Student: The target is a DUF7768 domain-containing protein from Bacillota. Its site mixes greasy side chains, helical lysines and an exposed strand edge. How can one nanobody cover the hydrocarbon while satisfying both charges and backbone?

Target sequence: MKHEKLVYICSPLKGDVEKNILRAKRYCRFAYSKGFIPIAPHIIFTSFLDDDNQDERQDGMQMGLKLLLKCHEIWVFGDVVSEGMVIEIKMAKNYRIPIRRFNAFCDEVEGDILCLKTME

Starting nanobody: EVQLVESGGGLVQPGGSLTLSCAASGFTFSIADMAWYRQAPGKKRELVAGIFSGGLIAYMDSVKGRFTISRDNAKNSVYLQMNSLRAEDTAVYYCAADTKDSLDPLNLFSYWGQGTLVTVSS

Computed backbone of the complex, before any changes:
Amino acid sequence: MKHEKLVYICSPLKGDVEKNILRAKRYCRFAYSKGFIPIAPHIIFTSFLDDDNQDERQDGMQMGLKLLLKCHEIWVFGDVVSEGMVIEIKMAKNYRIPIRRFNAFCDEVEGDILCLKTME
Amino acid sequence: EVQLVESGGGLVQPGGSLTLSCAASGFTFSIADMAWYRQAPGKKRELVAGIFSGGLIAYMDSVKGRFTISRDNAKNSVYLQMNSLRAEDTAVYYCAADTKDSLDPLNLFSYWGQGTLVTVSS
Repeated sequence: MKHEKLVYICSPLKGDVEKNILRAKRYCRFAYSKGFIPIAPHIIFTSFLDDDNQDERQDGMQMGLKLLLKCHEIWVFGDVVSEGMVIEIKMAKNYRIPIRRFNAFCDEVEGDILCLKTME
Repeated sequence: EVQLVESGGGLVQPGGSLTLSCAASGFTFSIADMAWYRQAPGKKRELVAGIFSGGLIAYMDSVKGRFTISRDNAKNSVYLQMNSLRAEDTAVYYCAADTKDSLDPLNLFSYWGQGTLVTVSS
């Protein structure tokens, strides 16, 4: 019953990386408190992959998408999304993985309009 | 053969409006994800707006509220209504498609039009 379903944590990383990792940990705690197993590859992979190395960046993205396909849902956090997050959202839609959206305070939000981050 | 043909670009004053159109052919339009990108001189190409199957829409933060993406599946066309134009909106605008025929998960879109120039100048 508890901690049986995997949920992919989709949230920003680029920009203020330290703040984004702290926010992502908070989102993981929120998913845990709802009885889910949070999967946050962007937190984990940054601890041992070099995002400035293009091969390692591509590998990290590919591994993250493979993990997404094993999750029961994807949870998208924040008012704005990055292009990397759009890739994850498109993959989830293509494979009919349920998508739930939350603001930065973990309140569930409705609607089909996303706001993209201005800079890549 | 996939073809994307943009039109509607031009010279416009700040605060003005333009509508870009993209006519698509050679794929099943109704299941495709469609987008507008732009590229200013010396800058990387950036995603401006996307309209995805299932009704999901994305806007770049700086254009949200000013630009509207839409599609007409009967006409195999995607549109970008641009209002309240600013000098920083000056760029070549490209129509892009994910036809879902072949997937590269690291690229959002595989097919691109030739581009249409939008110049916002006082």

Tutor: Every structure and binding outcome here is computed, with nothing measured. Numbering runs sequentially along each chain, without an antibody scheme. At the start, binder I57, Y59 and D61 pair their backbone with target D112, L114 and L116. Binder D33 and D98 form salt bridges with target K90, while CDR3 lies against the helices.

Student: What happens with A to Y at position 58 and Y to F at 59?

Tutor: Predicted affinity falls sharply. Binder A58 touches target L116, and Y59 rests on target I113; the variant has no reliable placement. Crowding at 58 or the lost hydroxyl at 59 could be responsible.

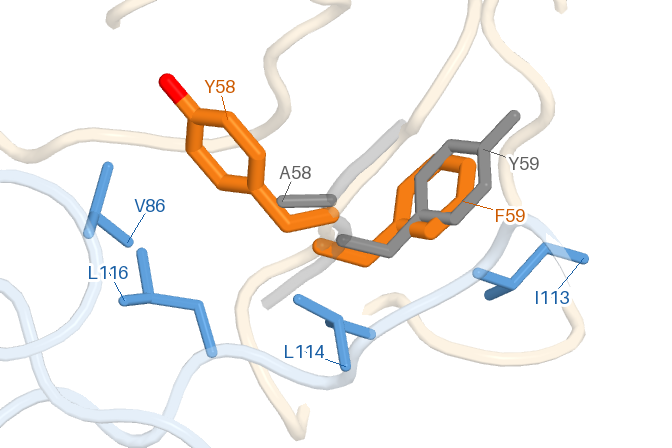
Substitutions A to Y at 58 and Y to F at 59 near target V86, I113, L114 and L116, with old side chains gray, new ones orange and target residues blue. Throughout, dashed lines are the polar contacts of just the one model drawn; a bond that most other predictions lack is treated as absent in the text.

Student: And Y to N at position 59 with L to W at 103?

Tutor: This is expected to be a weaker binder, with an uncertain pose. Asparagine may cover target I113 poorly, though a bulky tryptophan replacing a leucine that only grazes target N94 and Y95 could also interfere.

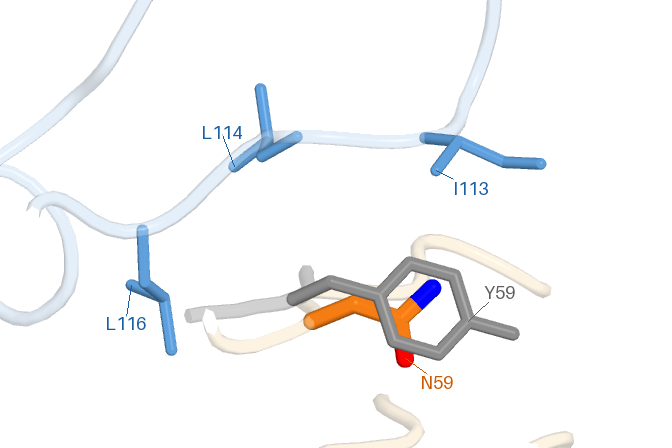
Y to N at 59, beside target I113, L114 and L116.

Student: What about A to I at position 58 and P to L at 105?

Tutor: Predicted affinity is essentially unchanged, so the parent stays. Binder I58 reaches target V86 and L114 as well as L116, while position 105 keeps target M91 but loses L65. A gain and a loss may cancel.

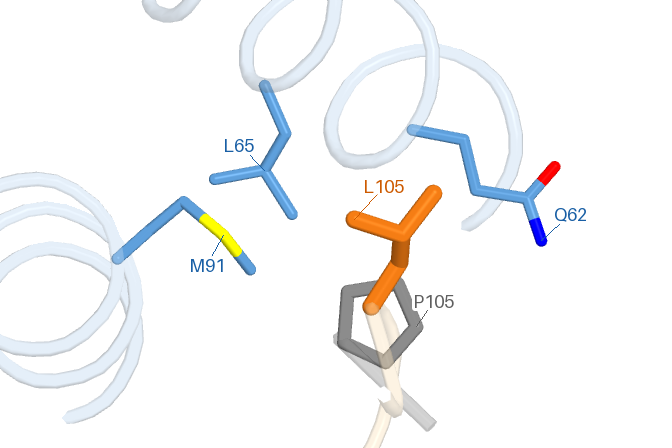
P to L at 105, near target Q62, L65 and M91.

Student: Take S to G at position 53, L to F at 56, A to I at 58 and L to E at 103.

Tutor: Predicted affinity falls. The parent's L56 fits against target K93, D112 and L114, where a rigid ring might sit badly. Without a dependable pose, the cause remains open.

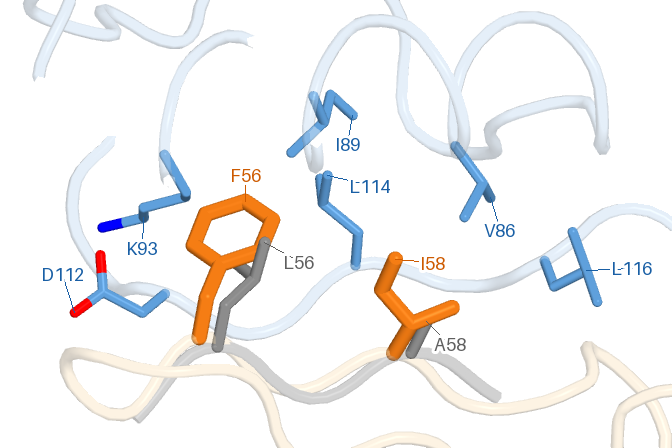
L to F at 56 and A to I at 58, near target V86, K93, D112 and L114.

Student: How about F to W at position 52 and Y to S at 59?

Tutor: A much weaker binder is expected, with no clear docking position. Tryptophan may be too large where binder F52 meets target V86 and K90, and serine removes the ring covering target I113.

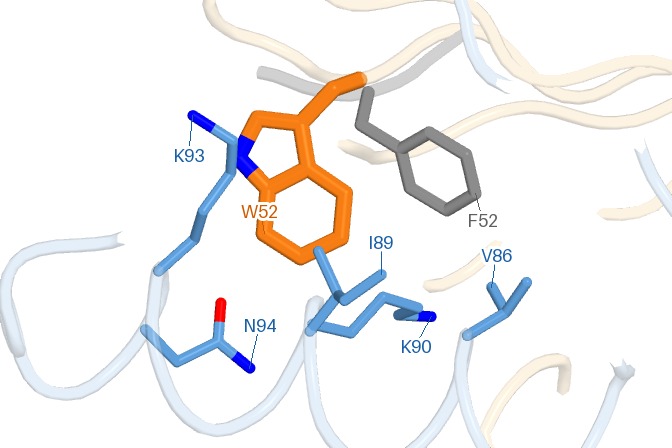
F to W at 52, overlaid on the parent's pose near target V86, K90 and K93.

Student: Suppose we pair A to I at position 58 with L to E at 103?

Tutor: Predicted affinity rises, and this becomes the parent. Binder I58 spans target V86, L114 and L116, plausibly filling hydrophobic space that alanine leaves empty. Binder I57 also gains target I113. E103 has no lasting contact, though it may suit solvent better than leucine. Both substitutions appear in the earlier design that also changes 53 and 56, implicating that additional pair in its decline.

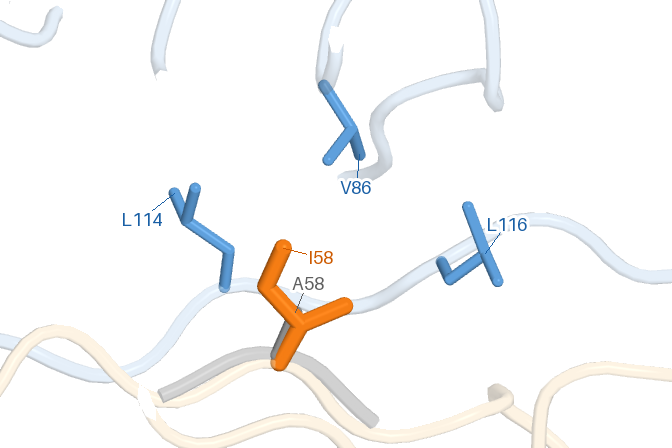
A to I at 58, beside target V86, L114 and L116.

Student: What follows from F to I at position 52 and L to I at 56?

Tutor: The design is expected to be a stronger binder, and both substitutions carry forward. Position 52 keeps target K90 but releases V86 and K93. Position 56 keeps target L114 and trades D112 for K93, while binder I58 loses target L116. These contacts do not readily explain the gain.

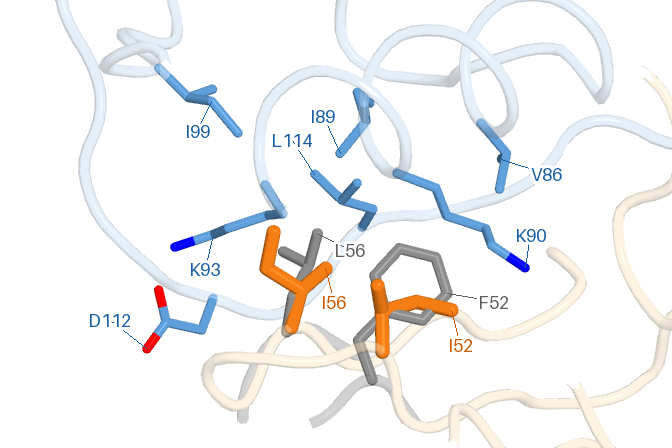
F to I at 52 and L to I at 56, near target V86, K90, K93 and L114.

Student: And I to F at position 52 with I to A at 58?

Tutor: Predicted affinity falls steeply, and the pose becomes unreliable. Alanine probably cannot reach target V86 and L114 as isoleucine does, although this pair does not separate the two reversions.

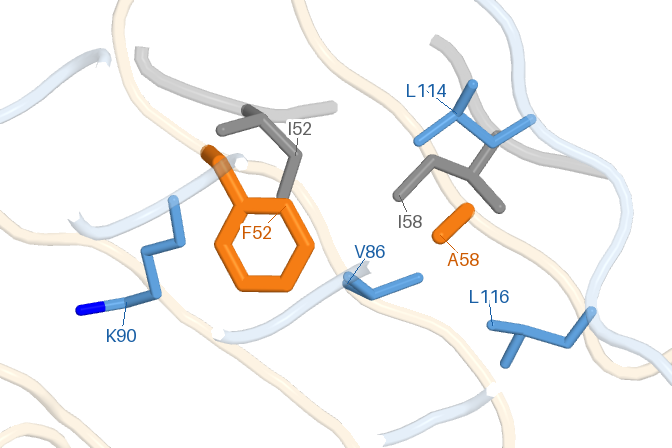
I to F at 52 and I to A at 58, near target V86, K90, L114 and L116.

Student: What of I to T at position 57 and K to Y at 100?

Tutor: Expect a far weaker binder, with no trustworthy placement. Binder K100 hydrogen-bonds to target N94, and I57 pairs with the backbone of target D112 and L114. Threonine retains those backbone groups, so any harm from it is presumably less direct; tyrosine's bulk is another suspect.

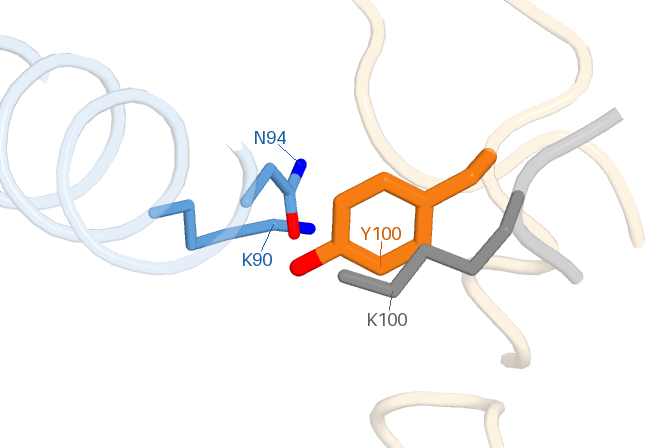
K to Y at 100, overlaid on the parent's pose near target K90 and N94.

Student: Consider T to I at position 28, I to F at 52, K to G at 100 and N to K at 107.

Tutor: Predicted affinity rises, and all four enter the parent. Binder F52 covers target V86 and K93 as well as K90. Target K93 gains a salt bridge from binder D33 and a hydrogen bond from S53, though binder I56, P105 and L108 lose target K93, M91 and E83, respectively. Covering the lysine stems while pairing their charged tips may explain the rise. The other new residues make no persistent contact but could act indirectly. Evidently the bond to target N94 is dispensable here.

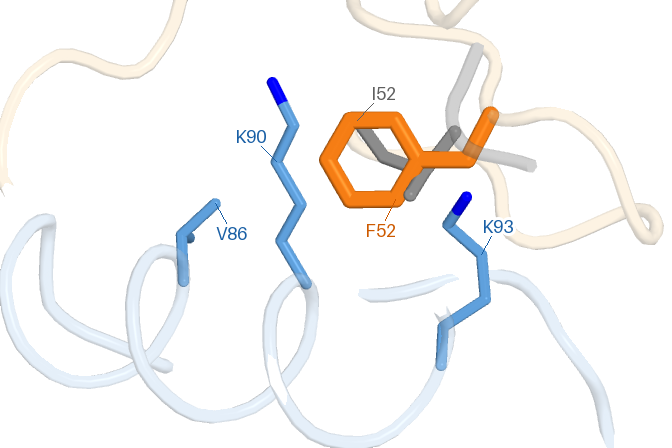
I to F at 52, beside target V86, K90 and K93.

Student: Now S to G at position 53, D to H at 101, P to L at 105 and S to D at 110?

Tutor: There is a large fall in predicted affinity. Glycine loses the hydrogen bond to target K93, and position 105 shifts from target L65 to M91, although binder M60 gains target T118. Positions 101 and 110 remain without steady contacts. Removing proline may also loosen CDR3.

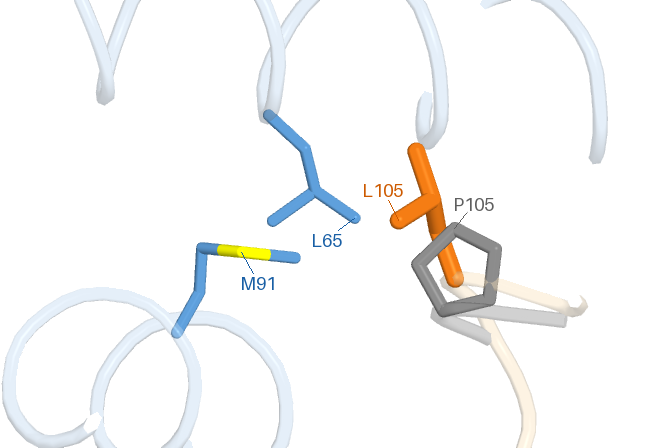
P to L at 105, near target L65 and M91.

Student: What do F to L at position 52 and L to Y at 108 do?

Tutor: They give a much weaker predicted binder whose pose is unresolved. Binder L108 nestles against target V86 and I87, with its backbone bonded to K90. Tyrosine may crowd that spot, while leucine at 52 offers the target's lysines less surface.

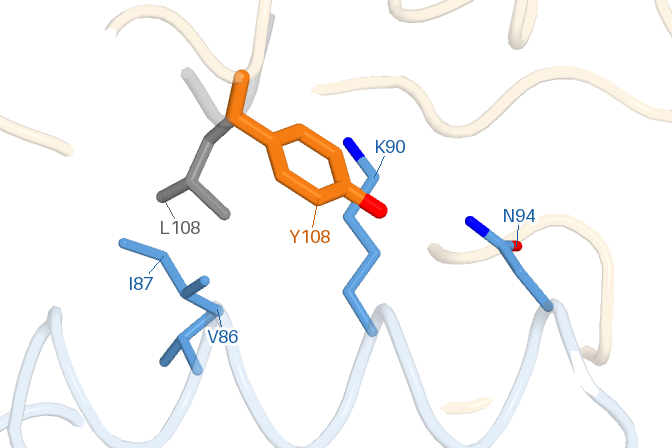
L to Y at 108, overlaid on the parent's pose near target V86, I87 and K90.

Student: And S to A at position 53 with G to D at 55?

Tutor: Predicted affinity falls a long way. Alanine cannot keep serine's hydrogen bond to target K93, and binder D55 only brushes target D112, where like charges may repel. Binder I56 also loses target L114, while I58 regains target L116.

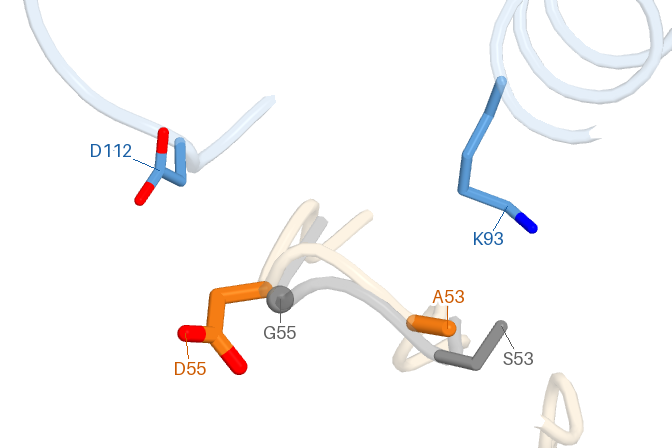
S to A at 53 and G to D at 55, near target K93 and D112.

Student: How does I to V at position 56 fare with L to D at 108?

Tutor: It is expected to bind far more weakly, and no convincing pose emerges. Valine shortens the side chain touching target L114. Aspartate would bring charge against target V86 and I87, probably a costly place to shed water.

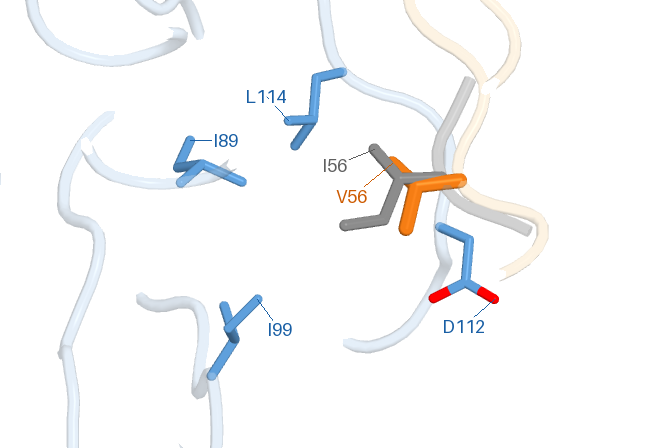
I to V at 56, overlaid on the parent's pose near target I89, I99, D112 and L114.

Student: What about I to V at position 56, L to E at 106, L to I at 108 and F to L at 109?

Tutor: Modelled affinity falls heavily, leaving the new contacts uncertain. Binder L106 lies on target Q58, M61 and Q62, where glutamate may supply too little nonpolar surface. Reshaping 56 and 108 could matter too; F109 only skims target K90.

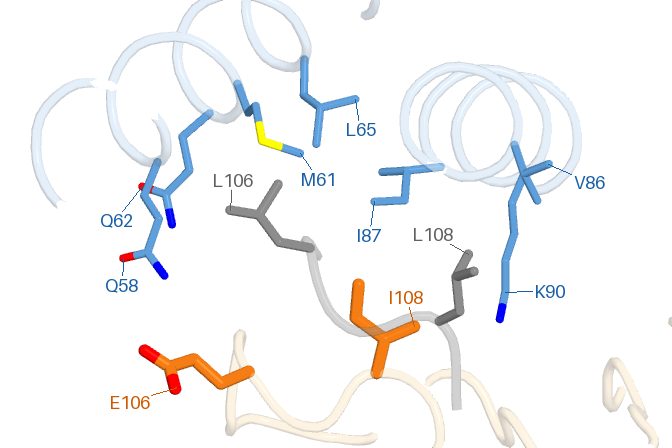
L to E at 106 and L to I at 108, overlaid on the parent's pose near target M61, Q62, V86 and I87.

Student: And D to I at position 33 with L to F at 108?

Tutor: A far weaker binder is predicted, without a settled pose. Isoleucine cannot replace the salt bridges to target K90 and K93, and phenylalanine may fit poorly against target V86 and I87.

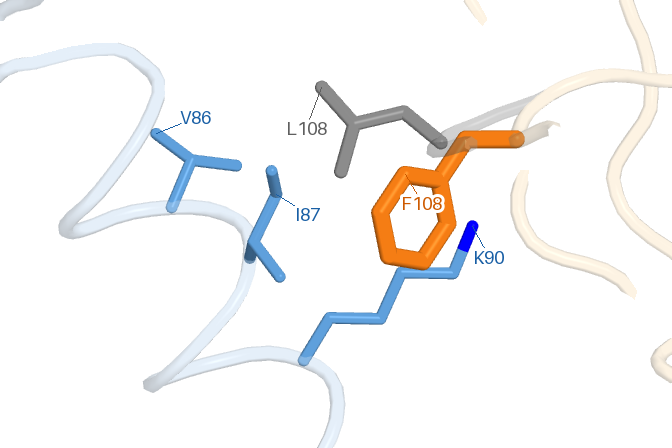
L to F at 108, overlaid on the parent's pose near target V86, I87 and K90.

Student: Take F to D at position 52, S to E at 53, and I to V at both 57 and 58.

Tutor: Predicted affinity falls sharply, and the binder cannot be placed reliably. Acids near target K90 and K93 look complementary, but the ring covering those lysines disappears. The valines also trim hydrocarbon along the target's strand. Added charge apparently cannot compensate.

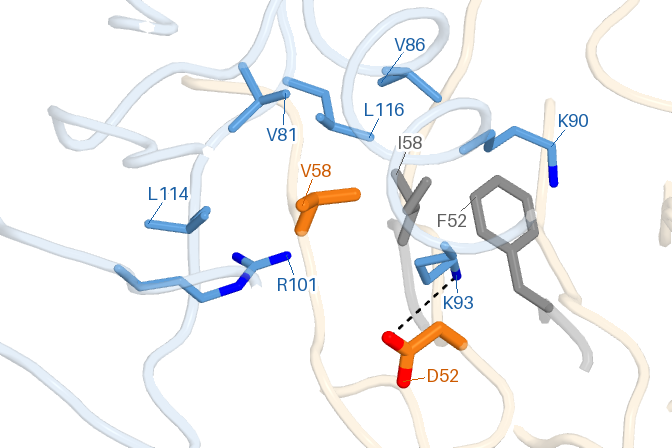
F to D at 52 and I to V at 58, near target V86, K90, K93 and L114.

Student: Which design comes out best?

Tutor: The one carrying I28, I56, I58, G100, E103 and K107, with F52 restored. It is expected to be a much stronger binder than the start, and its interface is confidently modelled.

Its sequence: EVQLVESGGGLVQPGGSLTLSCAASGFIFSIADMAWYRQAPGKKRELVAGIFSGGIIIYMDSVKGRFTISRDNAKNSVYLQMNSLRAEDTAVYYCAADTGDSEDPLKLFSYWGQGTLVTVSS

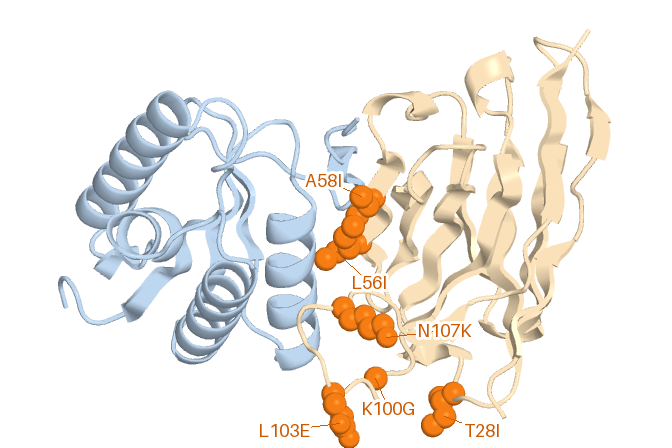
The final complex, with the target pale blue, the binder pale orange and side chains that differ from the start as orange spheres.

Student: So what does this target want?

Tutor: The predictions favor backbone pairing with its strand through binder 57, 59 and 61, with tyrosine at 59 and isoleucines at 56 and 58 covering nearby hydrocarbon. Around target K90 and K93, they favor binder acids at 33 and 98, serine at 53 and phenylalanine at 52, where isoleucine also serves. Binder P105, L106 and L108 cover the helices.

Designs that put charge at these nonpolar contacts, introduce rings at 56, 58 or 108, replace Y59 or remove the lysines' polar partners all have lower predicted affinity. Because substitutions come in groups, each position's preference remains an inference.